The target is a DUF4369 domain-containing protein from Pontibacter, and the sequence shown may be just one domain of it.

Target sequence: MNKALHIVLLLLVFSCNQTEERAHVMEKEHLIKSFDIFTFSIEPGLSREASRDVEISKDGTVYLRLRDNREIKENYKVELDSQSLRKVFLLVDSMNIEALDTVYQDYFDGATYSLLLRNENDEIRTKGMDFPREVQRMLFDLVEIVERQKMIKTSNRHFSTTKDVLQPLPPGYVESKAVLDSL

The starting design is a 70-residue minibinder: MSILDYKPENPEDLVEVLKEIARRAVESGEYKGIKLKRFGDRYYAFVEKDGKRYYIWFNPKTRKVEEEEV

Structure prediction before any mutation:
Amino acid sequence: MNKALHIVLLLLVFSCNQTEERAHVMEKEHLIKSFDIFTFSIEPGLSREASRDVEISKDGTVYLRLRDNREIKENYKVELDSQSLRKVFLLVDSMNIEALDTVYQDYFDGATYSLLLRNENDEIRTKGMDFPREVQRMLFDLVEIVERQKMIKTSNRHFSTTKDVLQPLPPGYVESKAVLDSL
Amino acid sequence: MSILDYKPENPEDLVEVLKEIARRAVESGEYKGIKLKRFGDRYYAFVEKDGKRYYIWFNPKTRKVEEEEV
Repeated sequence: MNKALHIVLLLLVFSCNQTEERAHVMEKEHLIKSFDIFTFSIEPGLSREASRDVEISKDGTVYLRLRDNREIKENYKVELDSQSLRKVFLLVDSMNIEALDTVYQDYFDGATYSLLLRNENDEIRTKGMDFPREVQRMLFDLVEIVERQKMIKTSNRHFSTTKDVLQPLPPGYVESKAVLDSL
Repeated sequence: MSILDYKPENPEDLVEVLKEIARRAVESGEYKGIKLKRFGDRYYAFVEKDGKRYYIWFNPKTRKVEEEEV
């Protein structure tokens, strides 16, 4: 009897603490700029990790494509829950994409990035290999958020950022227009 | 010495060979915009020299560093 009452009181205290934490998080989100669409591509330099194309809509719908260079491996659709979508809005706002210049890279083995942020009145495009480390980390944090969700296989689609991160093929390979058009 | 004359001590380690090619390309002052890439099992660099774009890579069949215009 006494232990059951103690447990109930502890649960009430934990519930109140969670409520205050949620309210604090929601208050911060009211200061965050929204977007209509955020599209990005990540192309590894020397790593054998998958190349990624990601498009996140305001409503939490995400399209994710995994590639090895031009070779499509799989396409996924993801529906973000509201908590994950709020984290996405926070991360994208924190990147401050408007302040990122197009970067011409002399970084030897880093990934190449292309970003497109669209909101009600404008579209911001940037690409580079030498983004600040925190921006690079936040892009991989976005990928982690998406890939932790239920990923449902879907048909291929166009991502406006993919061609920005591709390099010309090395000697002995021939570019295919049909392949490029499928990206 | 030209980067094309580089003879790697450990030619089987294609990633490290490519990184050494890139280091020498930087030191030479002849190249800019050096990007290291992988396509399949091939490792290569894209570079700019004299307003033109080149591939540079170690060819394991010829055992030479090769440069080819894009």

The site is mostly loops. It includes the target's stretch from E43 to R48, the nearby D68 and N69, a segment from Y107 to T112, and a proline-rich run from Q167 to Y173. All structures here are computed, and every change in binding is a model's estimate rather than a measurement. Each variant is made from the best design so far, called the parent.

What would you expect F to P at position 39 to do to binding? In the binder's first strand, F39 rests against the target's N69, L169, P170 and Y173.

Prediction: Probably weaken it greatly. The model cannot place this variant reliably. Proline removes the aromatic ring and suits a strand poorly, and either could be responsible.

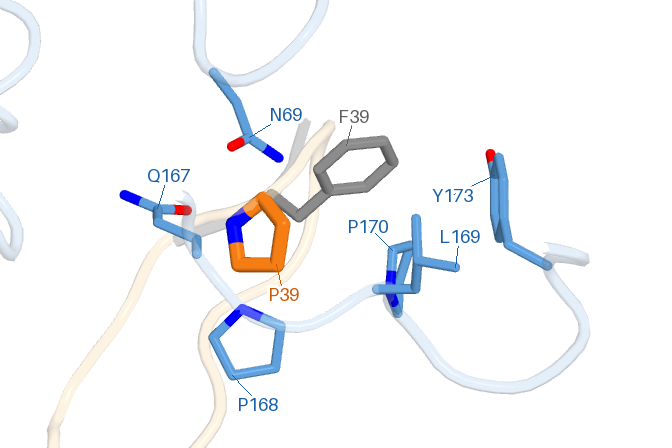
F to P at position 39 near the target's N69, L169, P170 and Y173, with the old side chain gray, the new one orange and the target's residues blue. Only one of the repeated predictions is pictured each time, with dashes for its possible hydrogen bonds; the text follows the consensus of the predictions, so the two can differ.

How does K to V at position 19 change binding? This lysine in the binder's helix only grazes the target's L46 and D109.

Prediction: It leaves binding about as is. Valine makes no lasting target contact, which suggests that the lysine contributes little. The parent stays.

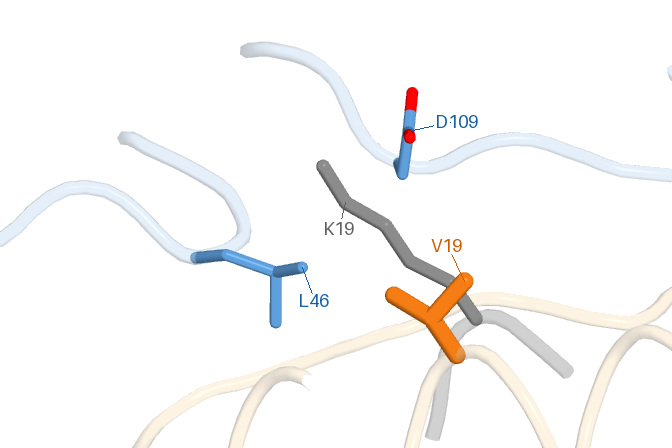
K to V at position 19, with the target's L46 and D109.

Does F to S at position 46 improve affinity? The binder's F46, in its second strand, lies against the target's Q167 and P168.

Prediction: No, affinity drops. Serine keeps P168 but loses Q167, and the binder's K37 loses its hydrogen bond to the target's T112. A new salt bridge from the binder's K35 to the target's D106 does not compensate. A small polar side chain probably covers this patch less well than a ring.

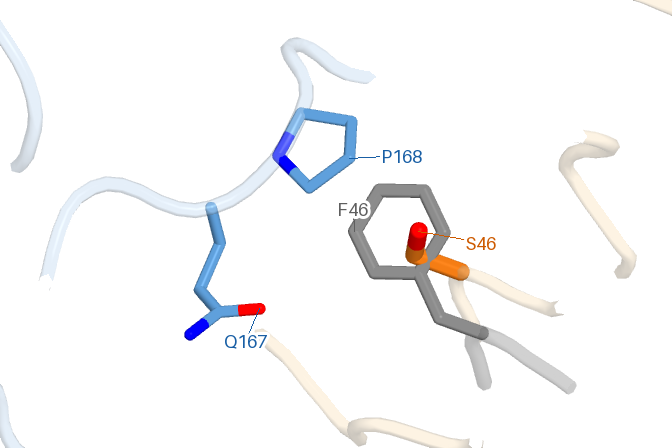
F to S at position 46, with the target's Q167 and P168.

Would a variant with V to P at position 26 bind better or worse than the parent? V26 is in the binder's helix and has no regular contact with the target.

Prediction: Worse; binding drops. Proline makes no contact either, but the binder shifts. Its E9 gains a salt bridge to the target's R48, while its F39 leaves the target's L169. Proline may distort the helix and so disturb the interface indirectly.

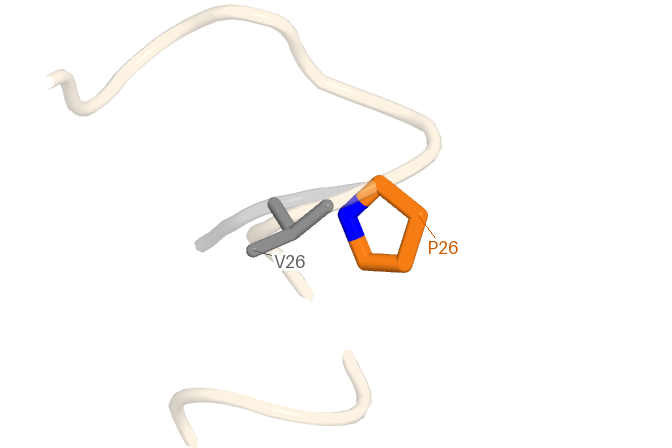
V to P at position 26, with the old binder overlaid on the new pose and no target residue near enough to draw.

What might K to P at position 19 do to binding? The parent still has its helical lysine there, brushing the target's L46 and D109.

Prediction: Probably weaken it severely, and no dependable pose emerges. Since valine is tolerated, the likely trouble is proline itself, which lacks the backbone hydrogen that a helix needs.

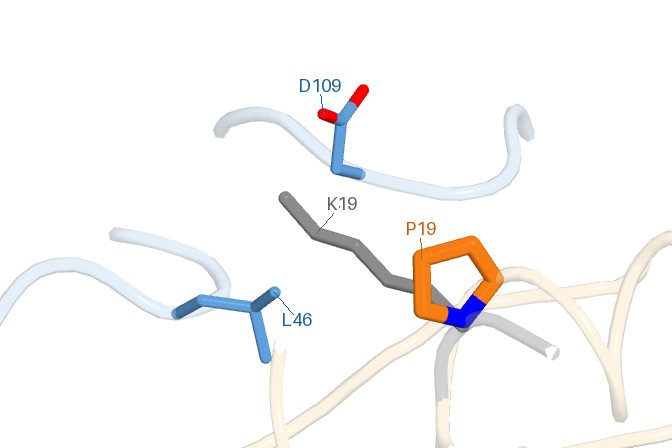
K to P at position 19, with the target's L46 and D109.

How does K to D at position 19 affect binding? It replaces the same lysine, at the edge of the target's L46 and D109.

Prediction: It erodes binding badly, leaving the binder's placement uncertain. Unlike neutral valine, aspartate may repel the target's D109, and it is also a poor helix former.

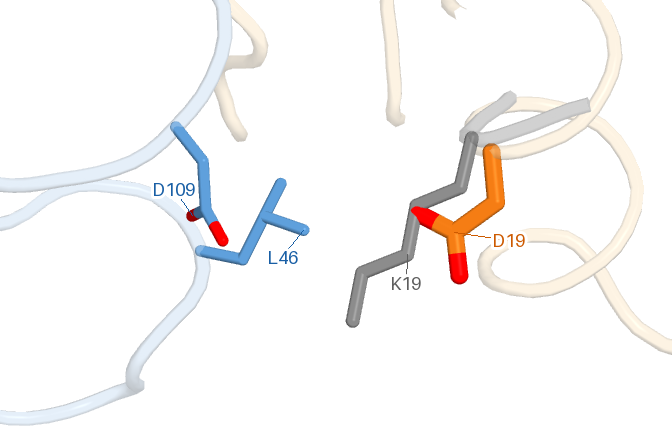
K to D at position 19, with the target's L46 and D109.

Is affinity improved by K to E at position 7? K7 lies in a binder loop, with no consistent target contact.

Prediction: Yes, affinity improves, and this variant becomes the parent. E7 makes no steady contact either. Elsewhere, the binder's K37 trades its hydrogen bond to the target's T112 for a salt bridge with E43 and a hydrogen bond to the P44 backbone. The contacts do not explain how the edit brings this about.

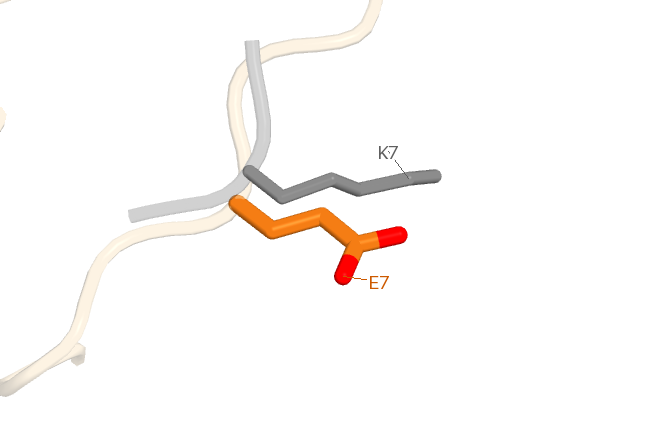
K to E at position 7, with no target residue near enough to draw.

Does L to F at position 18 give a better or worse binder than the parent? L18, in the binder's helix, makes only glancing contact with the target's L46.

Prediction: Worse; binding falls. Phenylalanine does not keep even that contact. The ring may fit poorly within the binder, though so small a contact change explains little.

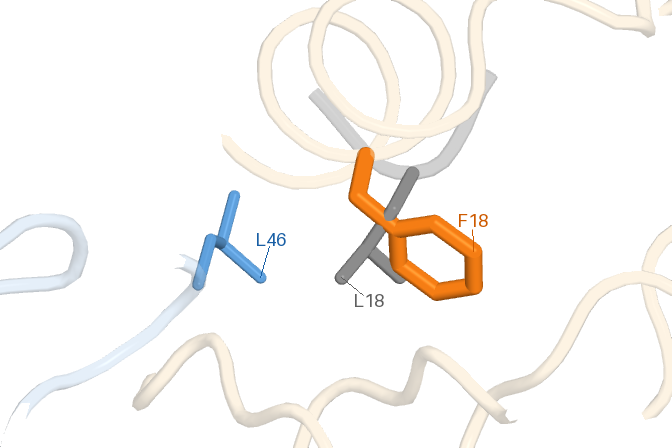
L to F at position 18, with the target's L46.

What would you expect from K to H at position 37? In the binder's first strand, K37 now forms a salt bridge with the target's E43 and a hydrogen bond to the P44 backbone.

Prediction: Probably stronger binding, so the edit is kept. Histidine instead hydrogen-bonds to the target's Q167 and rests on P168. The backbone of the binder's R38 exchanges the target's G45 for Q167, and that of its G40 bonds to the target's R48. A compact polar ring may suit this spot better than a long charged chain.

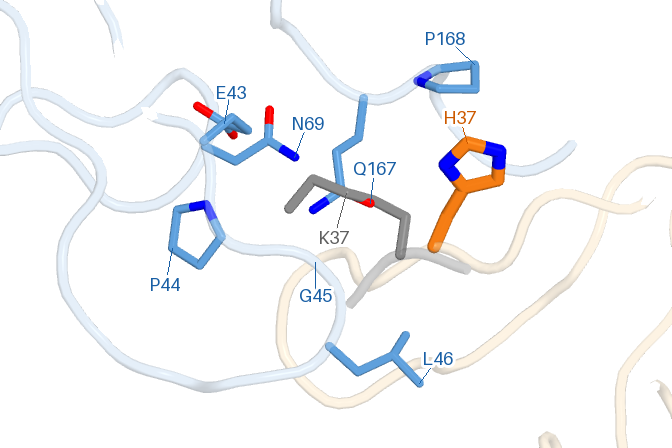
K to H at position 37, with the target's E43, P44, Q167 and P168.

How do F to M at position 39, Y to W at position 43 and Y to V at position 55 together change binding? All are in binder strands. F39 meets the target's N69, L169, P170 and Y173; Y43 touches L46 and hydrogen-bonds to R48; Y55 covers P170 and P171.

Prediction: They erode binding sharply, and the model settles on no trustworthy arrangement. Removing rings from the target's proline-rich run is a plausible cause, but no single edit can be blamed.

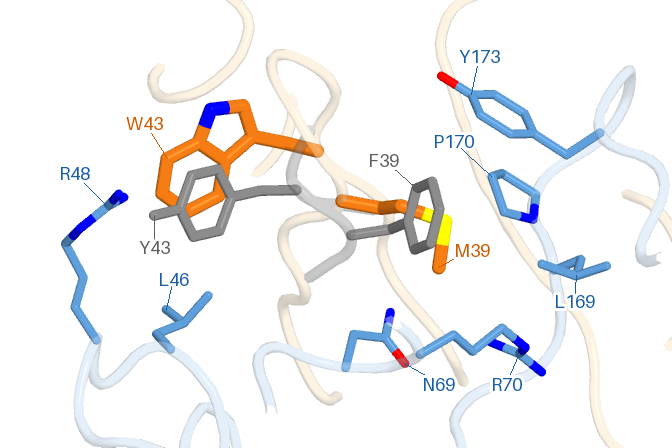
F to M at position 39 and Y to W at position 43, with the target's L46, R48, N69, L169, P170 and Y173.

Does K to V at position 19 improve affinity in the current parent? Here the binder's K19 sits against the target's L46.

Prediction: No, affinity is roughly steady, and the parent stays. Valine only skims the target's L46, but the binder's L18 now leans on it, perhaps making up the difference.

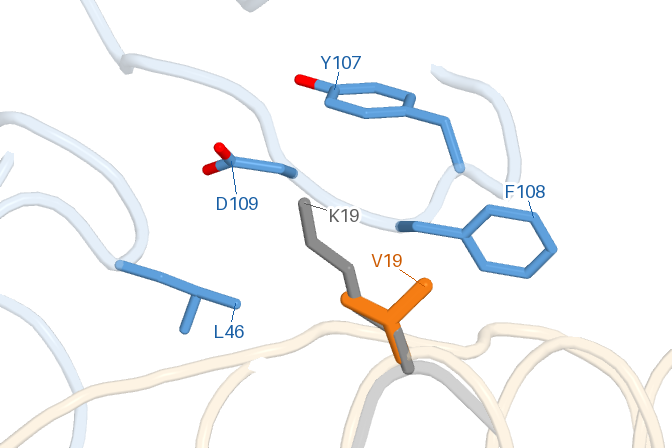
K to V at position 19, with the target's L46, Y107, F108 and D109.

Would A to S at position 22 bind better or worse than the parent? A22, in the binder's helix, lies against the target's Y107.

Prediction: Far worse, with no reliable pose. Serine's hydroxyl may be unwelcome in a snug nonpolar contact, and serine favors helices less than alanine does.

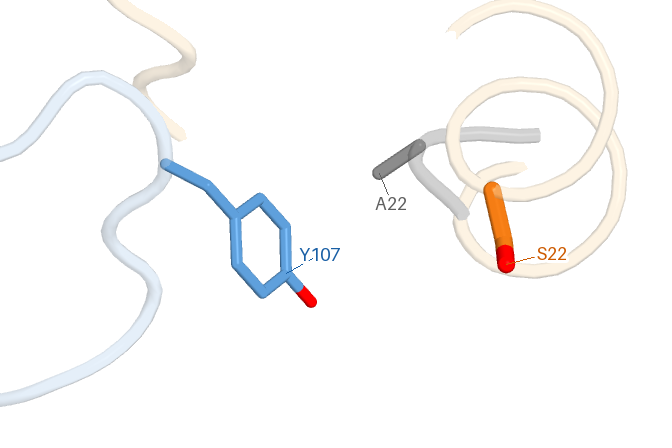
A to S at position 22, with the variant overlaid on the parent's pose beside the target's Y107.

What should A to I at position 22 do to binding? This replaces the same alanine facing the target's Y107.

Prediction: Probably weaken it greatly, again without a credible pose. Isoleucine is nonpolar but bulky and branched. Taken with serine, it suggests that this position needs to be both small and nonpolar.

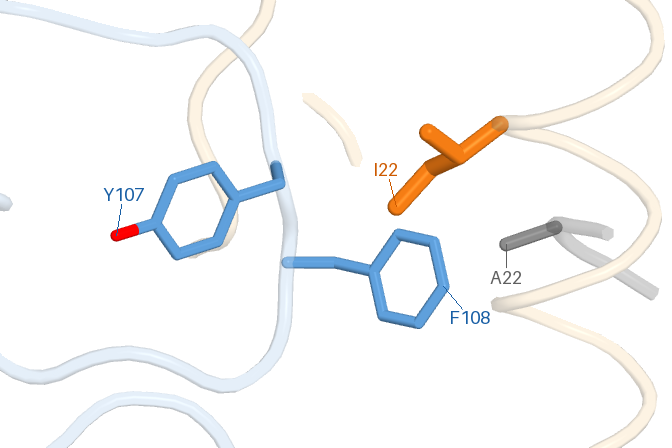
A to I at position 22, with the target's Y107 and F108.

How does binding respond to G to V at position 33, R to M at position 42 and E to K at position 68? All are in binder strands. G33 grazes the target's D106, R42 rests on P170, and the binder's E68 touches P171.

Prediction: The combination boosts binding, and all three edits carry forward. V33 meets the target's F108, M42 has no regular contact, and K68 stays on P171. The binder shifts: its helix leaves the target's Y107 for F108, and its K35 hydrogen-bonds to the target's T112 and E43 backbone. Nonpolar packing around F108 may help, but the edits' contributions cannot be separated.

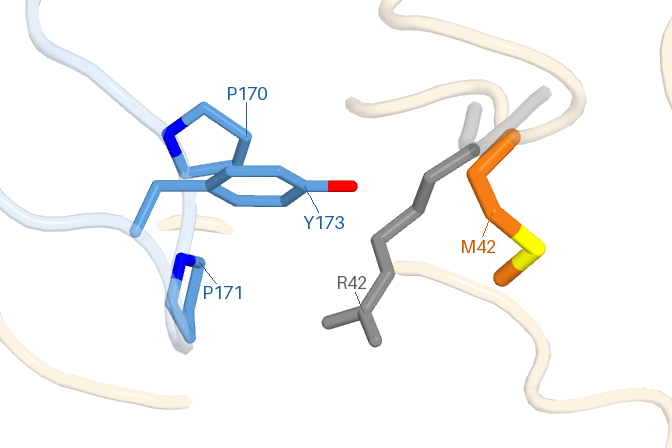
R to M at position 42, with the target's P170, P171 and Y173.

Does R to Q at position 38 raise affinity? In the binder's first strand, R38 forms a salt bridge with the target's D68 and hydrogen-bonds to the G45 and S47 backbones. It also lies against L46 and the like-charged R48.

Prediction: No, affinity drops. Glutamine keeps the G45, L46 and R48 contacts but loses D68 and S47. Those bonds seem to matter more than relief from charge repulsion, or than the hydrogen bonds that the binder's G40 and Y43 gain to the target's R48.

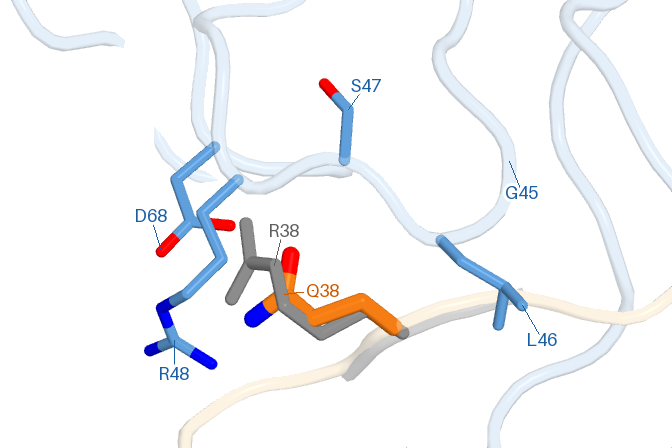
R to Q at position 38, with the target's G45, L46, S47, R48 and D68.

Would Y to I at position 55 bind better or worse than the parent? In the binder's third strand, Y55 spans the target's P168 through P171 and hydrogen-bonds to the P168 backbone.

Prediction: Much worse, despite some new contacts from the binder's H37 and M42. Isoleucine reaches only the target's P171. It probably lacks the flat face needed to cover the prolines, and it has no hydroxyl for the hydrogen bond.

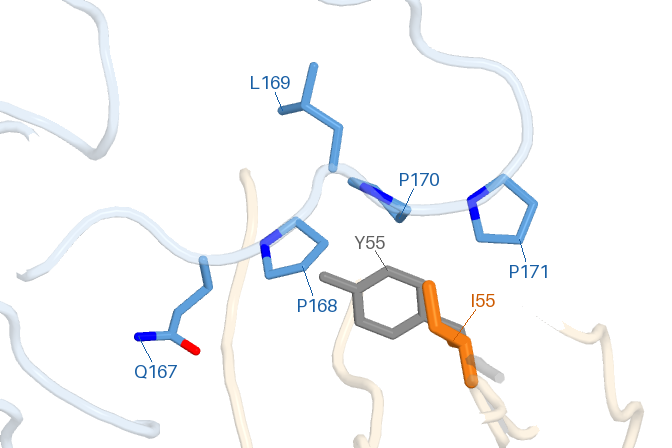
Y to I at position 55, with the target's P168, L169, P170 and P171.

The best design overall carries K to E at position 7, G to V at position 33, K to H at position 37, R to M at position 42 and E to K at position 68. It is predicted to bind far better than the start, with a confidently modelled interface.

Final sequence: MSILDYEPENPEDLVEVLKEIARRAVESGEYKVIKLHRFGDMYYAFVEKDGKRYYIWFNPKTRKVEEKEV

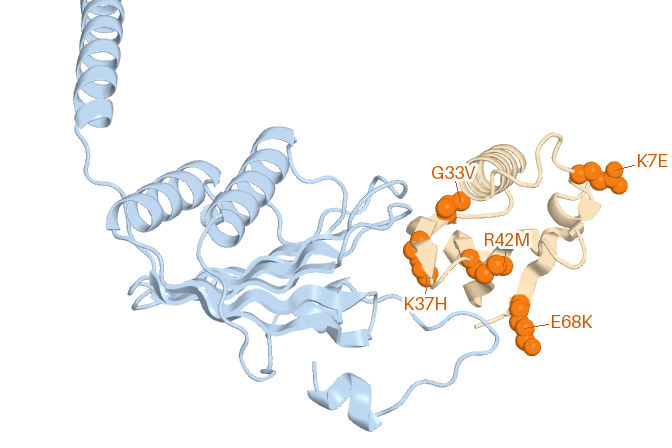
The whole final complex, with the target pale blue, the binder pale orange and the side chains that differ from the start as orange spheres.

The predictions favor aromatic side chains at binder positions 39, 46 and 55, against the target's proline-rich run. They favor arginine at binder position 38, reaching the target's D68 and S47, and histidine over lysine at 37, beside the target's Q167. The target's F108 is met by the binder's nonpolar A22, V26, V33 and L36, with alanine preferred at 22 in the pose where it was tested. Glutamate is favored at binder position 7 for unclear reasons, while position 19 accepts lysine or valine.

The predictions argue against proline in the binder's helix or at position 39, aspartate at 19, phenylalanine at 18, serine or isoleucine at 22, and giving up the rings that cover the target's prolines.